# Fitting an antibody to the helices and loop of a Crp/Fnr regulator

How can one binder satisfy both greasy helices and a polar loop? The target, a Crp/Fnr family transcriptional regulator from Oscillatoriales, presents leucine, isoleucine and valine side chains beside a loop bearing charges and exposed backbone groups. The binder is an antibody Fv. All structures and binding effects described here are predicted by a model, and none is an experimental finding.

Target sequence: MTSTNVNSTTLSLEKIVERIFAFRQITPIDRELLKTVLLSKDSFTSQDHSQINRVYEGVRSGTIWVIKDEK

Starting design: VH: QVQLQQSGPRLVRPSQTLSLTCAISGDSISRLGILWSWIRQSPSRGLEWLGRTLVLIGVFNEYAVSVKSRITVNPDTSRNQFTLQLNSVTPEDTALYYCARGGESERRHALAYWGQGTLVTVSS VL: QSALTQPASVSGSPGQSITISCTGTSSDIGNLNTVTWYQQHPDKAPKVLLYYVNNRPSGVSSRFSGSKSGNTASLTISGLQAEDQADYHCSSFARGSGIVFGGGTKLTVL

Residues are numbered sequentially along each chain, not by an antibody convention. Each variant is made from, and compared with, the template: the best design so far.

## Variant 1

Problem: True or false: heavy-chain I57V/H109R weakens predicted binding.

Solution: True, it is predicted to weaken, and the template stays. Heavy-chain Ile57 rests against target Ile26, Val55 and Val59, while heavy-chain His109 hydrogen-bonds to the target's Lys41 backbone. The variant cannot be placed reliably, and neither edit can be blamed alone.

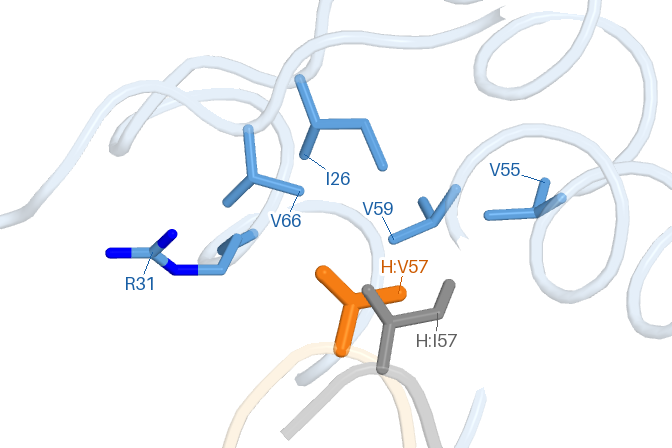
Heavy-chain I57V, with the old side chain gray, the new one orange, and target residues including Ile26, Val55 and Val59 blue. Only one of the repeated predictions is pictured each time, with dashes for its possible hydrogen bonds; some don't hold up in repeat predictions, and the text doesn't count them.

## Variant 2

Problem: Explain briefly how heavy-chain L35H changes binding.

Solution: It erodes predicted binding and is dropped. The leucine only grazes target Leu39, and the variant has no dependable bound structure, so the contacts do not explain the loss.

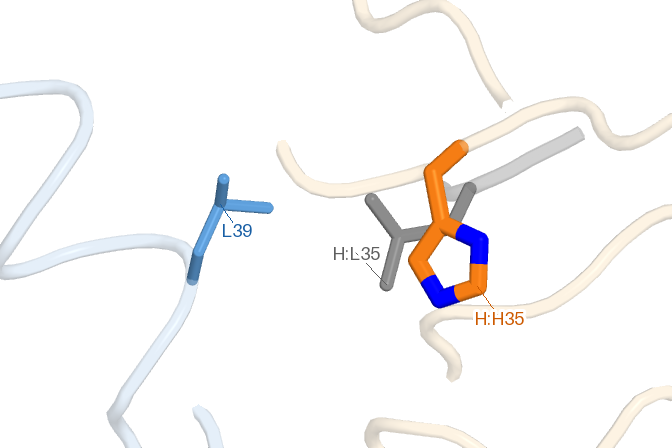
Heavy-chain L35H beside target Leu39.

## Variant 3

Problem: How does heavy-chain R108E change affinity?

Solution: It probably lowers it, the model says, so arginine stays. The arginine hydrogen-bonds to the target backbone at Leu38 and Lys41 and lies along Asp42, Ser43 and Phe44. Glutamate yields no trustworthy complex, plausibly because it cannot donate such bonds and brings negative charge near target Asp42.

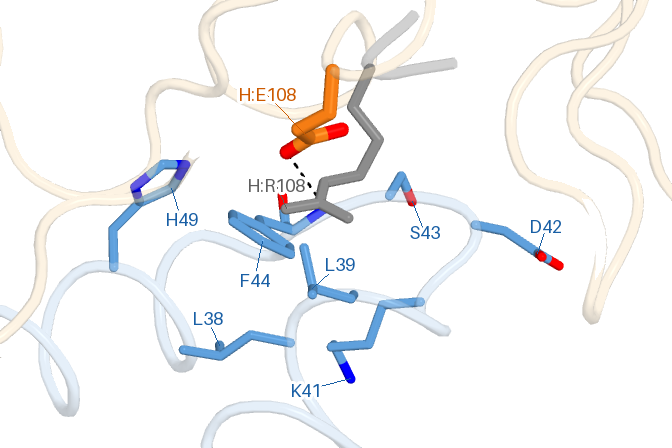
Heavy-chain R108E with target Leu38 and Lys41 through Phe44.

## Variant 4

Problem: True or false: light-chain R95N makes a weaker binder in the model.

Solution: True, modelled binding weakens, and the edit is discarded. The arginine touches target Ser40 and forms a salt bridge with target Asp42. Short, neutral asparagine presumably forfeits that pairing, though the variant's placement is uncertain.

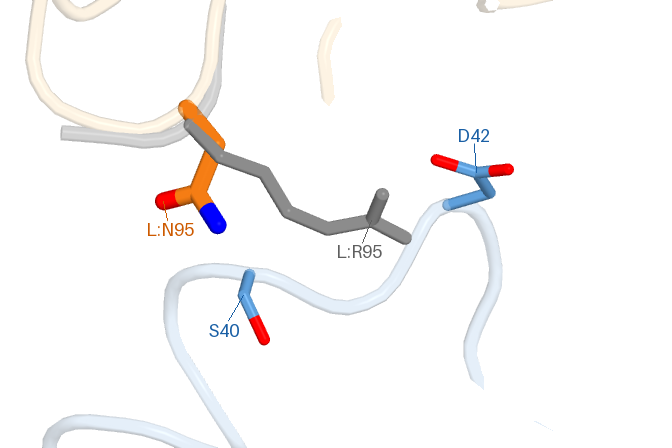
Light-chain R95N with target Ser40 and Asp42.

## Variant 5

Problem: What does heavy-chain F60Q/R108M do to binding?

Solution: It erodes computed binding, leaving the template unchanged. Heavy-chain Phe60 covers target Arg31, Leu34, Lys35 and Leu38. Glutamine lacks its broad nonpolar face, and methionine lacks the side-chain hydrogen-bond donors of heavy-chain Arg108. Either loss could matter, and no reliable complex emerges.

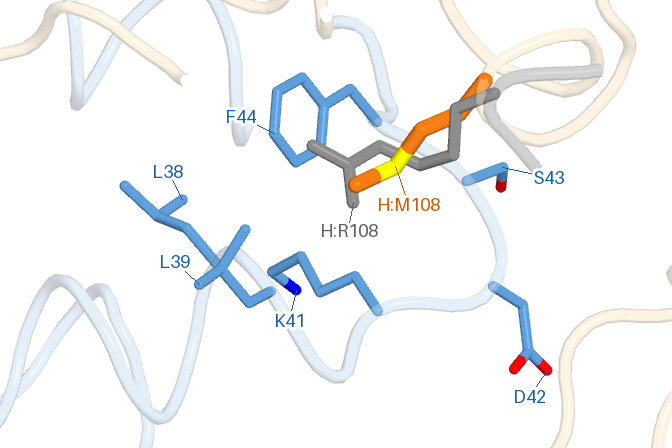
Heavy-chain R108M with target Leu38 and Lys41 through Phe44.

## Variant 6

Problem: How does light-chain F93Y change affinity?

Solution: Predicted affinity is about the same, so phenylalanine stays. Tyrosine keeps the contact with target Ser40, reaches target Leu39 and hydrogen-bonds to its backbone. However, light-chain Arg95 loses its salt bridge and heavy-chain Arg108 its bond to target Lys41, which may cancel the gain.

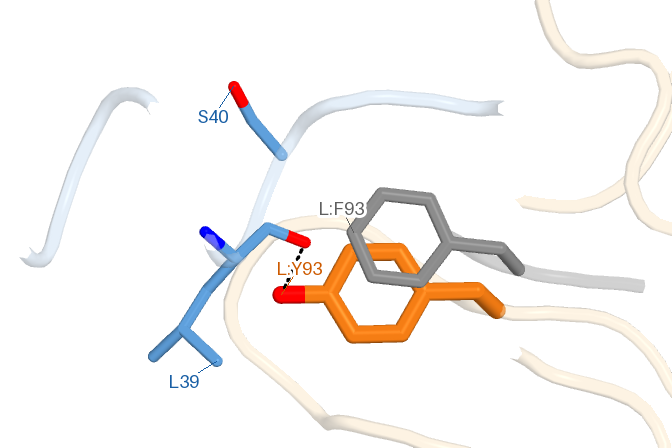
Light-chain F93Y with target Leu39 and Ser40.

## Variant 7

Problem: True or false: heavy-chain L54Q/E106D weakens predicted binding.

Solution: True, weaker binding is expected, and neither edit is kept. Heavy-chain Leu54 nestles against target Leu38 and Leu39, whereas heavy-chain Glu106 only skims the target loop. Polar glutamine may suit those leucines poorly, but the edits come together and the bound geometry is unresolved.

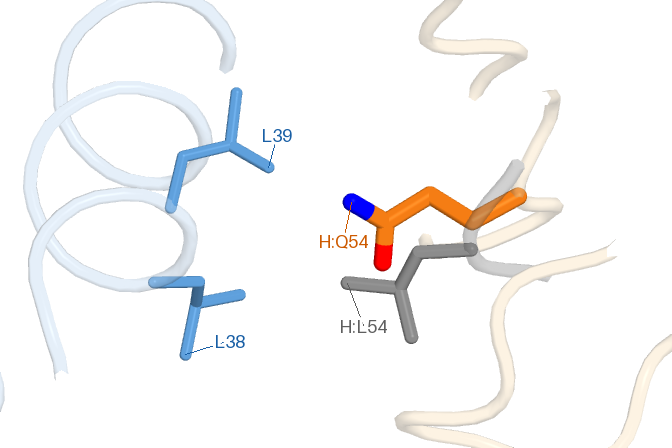
Heavy-chain L54Q with target Leu38 and Leu39.

## Variant 8

Problem: Explain briefly how heavy-chain S105G changes binding.

Solution: It greatly boosts predicted binding, and this variant becomes the template. Glycine gives up serine's side-chain hydrogen bond to target Phe44 but keeps the backbone-to-backbone one. Heavy-chain Leu32 gains contact with target Tyr56, while bonds to target Lys35 and Lys41 disappear. These contacts hardly explain so large a gain; perhaps glycine lets the binder's loop meet the target backbone with less strain.

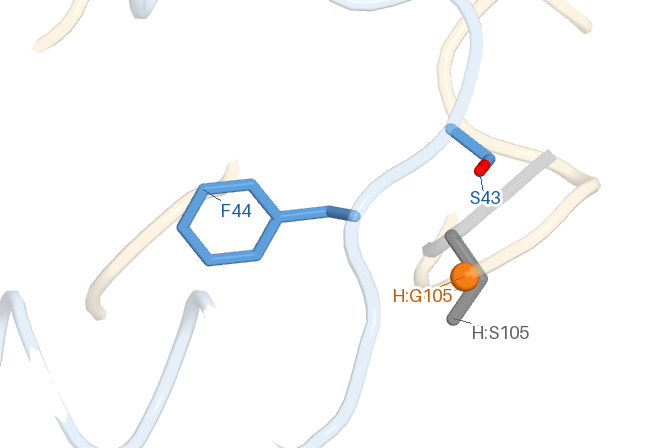
Heavy-chain S105G with target Ser43 and Phe44.

## Variant 9

Problem: How does heavy-chain I57V alone change affinity?

Solution: It is expected to raise it, and the edit is carried forward. The smaller valine still meets target Ile26 and Val59 but loses Val55 and a hydrogen bond to Arg31. Heavy-chain Asn61 regains its backbone bond to target Lys35, so this binder loop may settle better. That points to H109R as the liability in variant 1, although the template has since changed.

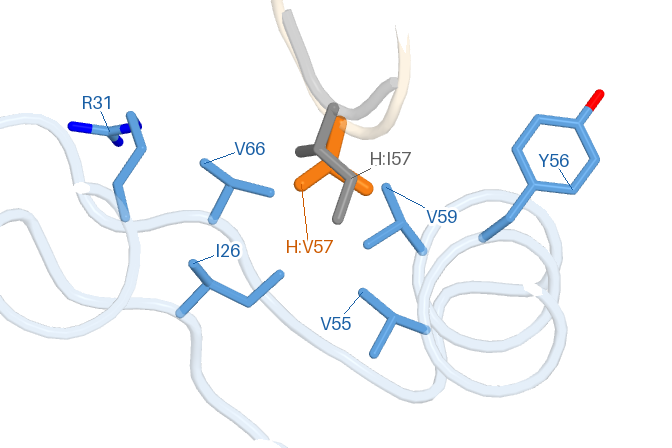
Heavy-chain I57V with target Ile26, Arg31, Val55 and Val59.

## Variant 10

Problem: True or false: heavy-chain G105P makes a weaker binder in the model.

Solution: True, predicted binding is far weaker, so glycine stays. Proline retains the backbone bond to target Phe44 and adds packing there, and hydrogen bonds appear elsewhere, though heavy-chain Leu32 leaves target His49. The contacts do not account for the drop, which may reflect proline's rigid backbone.

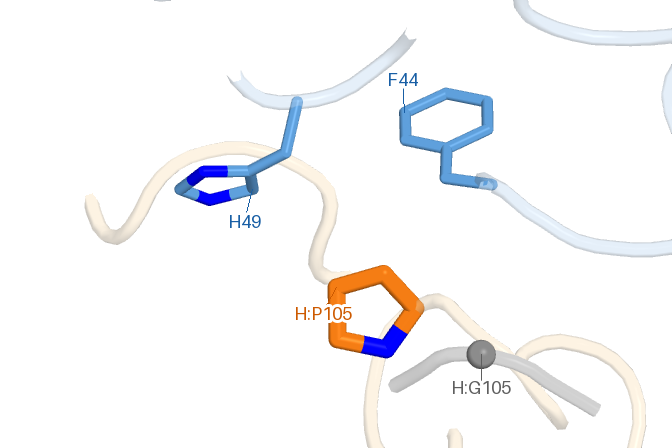
Heavy-chain G105P with target Phe44 and His49.

## Variant 11

Problem: What does heavy-chain R52Q/L56Y do to binding?

Solution: It boosts computed binding, and both edits join the template. Heavy-chain Gln52 loses arginine's bond to the target's Leu39 backbone. Where heavy-chain Leu56 meets only target Ile52, tyrosine spans target Leu38, Ile52 and Val55 and hydrogen-bonds to the Ile52 backbone. This wider coverage may outweigh contacts lost by heavy-chain Val57 and Phe60, but neither edit is tested alone.

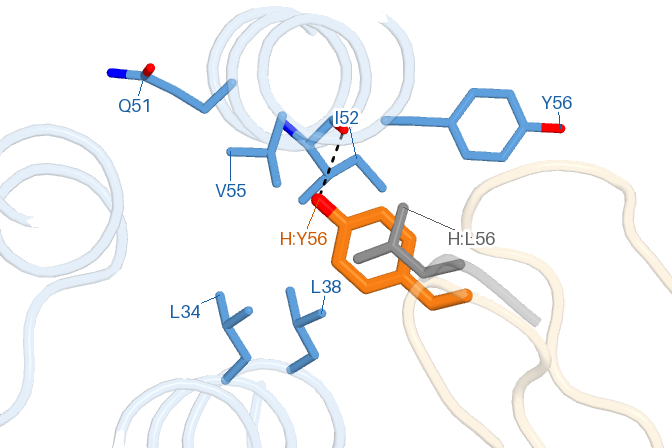
Heavy-chain L56Y with target Leu38, Ile52 and Val55.

## Variant 12

Problem: How does heavy-chain G33P/V57Y change affinity?

Solution: It is predicted to lower it sharply, and the template stands. Heavy-chain Pro33 presses on target Phe44, His49 and Ile52, where glycine makes little contact. Heavy-chain Tyr57 extends beyond target Ile26 to Val55, Tyr56 and Val59, bonding to the target's Tyr56 backbone. The added contacts leave the loss unexplained; stiffening by proline or crowding by tyrosine could be responsible.

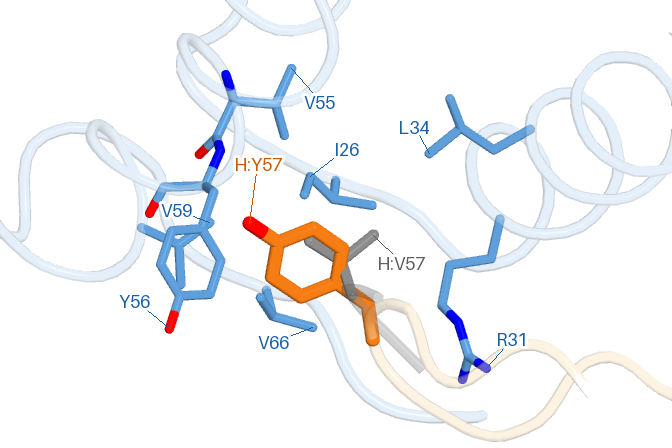
Heavy-chain V57Y with target Ile26, Val55, Tyr56 and Val59.

## Variant 13

Problem: True or false: heavy-chain G105D weakens predicted binding.

Solution: True, it becomes much weaker in the model, and the edit is dropped. No credible complex is found. Aspartate adds bulk and charge where glycine pairs with the target's Phe44 backbone, possibly hindering that close approach.

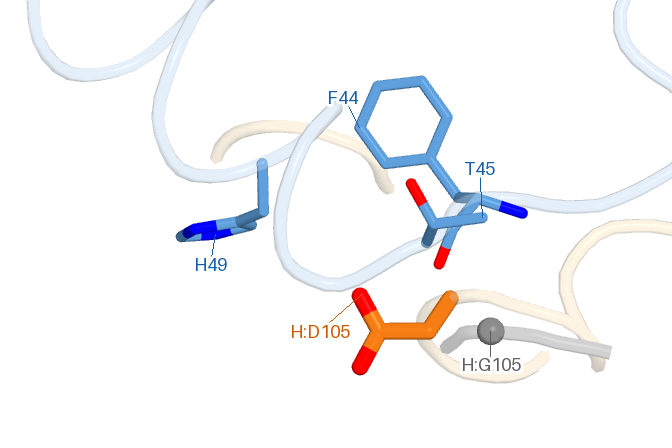
Heavy-chain G105D laid onto the template's pose, with target Phe44, Thr45 and His49.

## Variant 14

Problem: Explain briefly how heavy-chain L32M/G105Q changes binding.

Solution: It severely erodes expected binding, so neither edit is kept. Heavy-chain Leu32 lies against target Ile52, Asn53 and Tyr56, but the variant's contacts cannot be assigned reliably. Losing glycine fits the other results at heavy-chain position 105, though methionine may contribute.

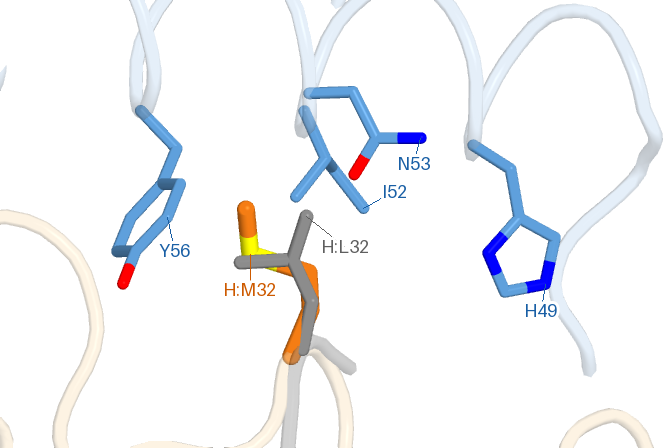
Heavy-chain L32M with target His49, Ile52, Asn53 and Tyr56.

## Variant 15

Problem: How does heavy-chain V57D/light-chain T34N change affinity?

Solution: Computed affinity falls steeply, and the template stays. Heavy-chain Val57 touches target Ile26, and light-chain Thr34 touches target Asp42. A carboxylate facing a nonpolar patch is probably costly, but the variant's placement is doubtful and the two effects cannot be separated.

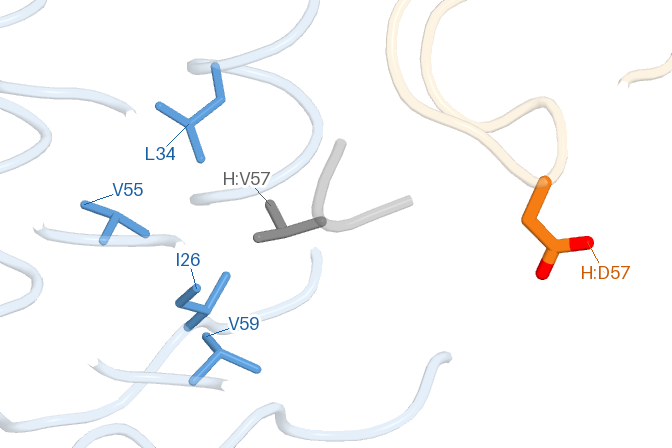
Heavy-chain V57D laid onto the template's pose, with target Ile26, Leu34, Val55 and Val59.

## What this target wants

The best design is variant 11, which carries heavy-chain R52Q/L56Y/I57V/S105G and is predicted to bind far better than the start.

Final design: VH: QVQLQQSGPRLVRPSQTLSLTCAISGDSISRLGILWSWIRQSPSRGLEWLGQTLVYVGVFNEYAVSVKSRITVNPDTSRNQFTLQLNSVTPEDTALYYCARGGEGERRHALAYWGQGTLVTVSS VL: QSALTQPASVSGSPGQSITISCTGTSSDIGNLNTVTWYQQHPDKAPKVLLYYVNNRPSGVSSRFSGSKSGNTASLTISGLQAEDQADYHCSSFARGSGIVFGGGTKLTVL

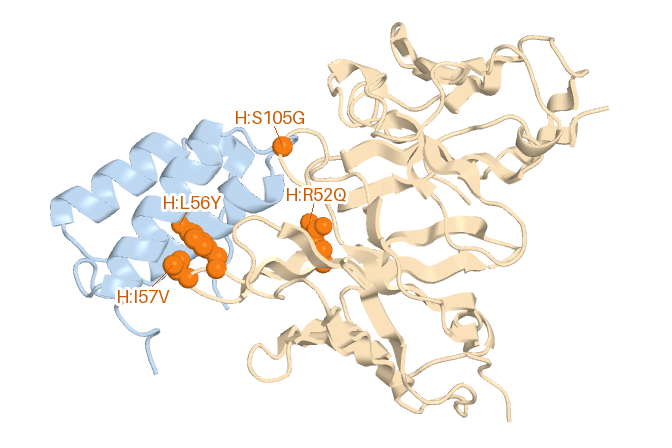
The final complex, with the target pale blue, the binder pale orange and side chains that differ from the start as orange spheres.

Against the target's helices, the predictions favor nonpolar cover from heavy-chain Leu32, Leu54 and Phe60, with a compact heavy-chain Val57 beside target Ile26. They also favor heavy-chain Tyr56, tested only together with Gln52, which combines aromatic packing with a bond to the target backbone.

Along the target's loop, the clearest preference is for glycine at heavy-chain position 105, paired backbone to backbone with target Phe44. The favored design keeps heavy-chain Arg108 and His109 as hydrogen-bond partners for the target backbone, and positively charged light-chain Arg95 opposite target Asp42.

The predictions argue against replacing that glycine, either arginine or heavy-chain Leu35 and, less certainly, against putting polar or charged groups on the nonpolar patches. Extra contacts alone are a poor guide, since some variants gain them while losing predicted affinity.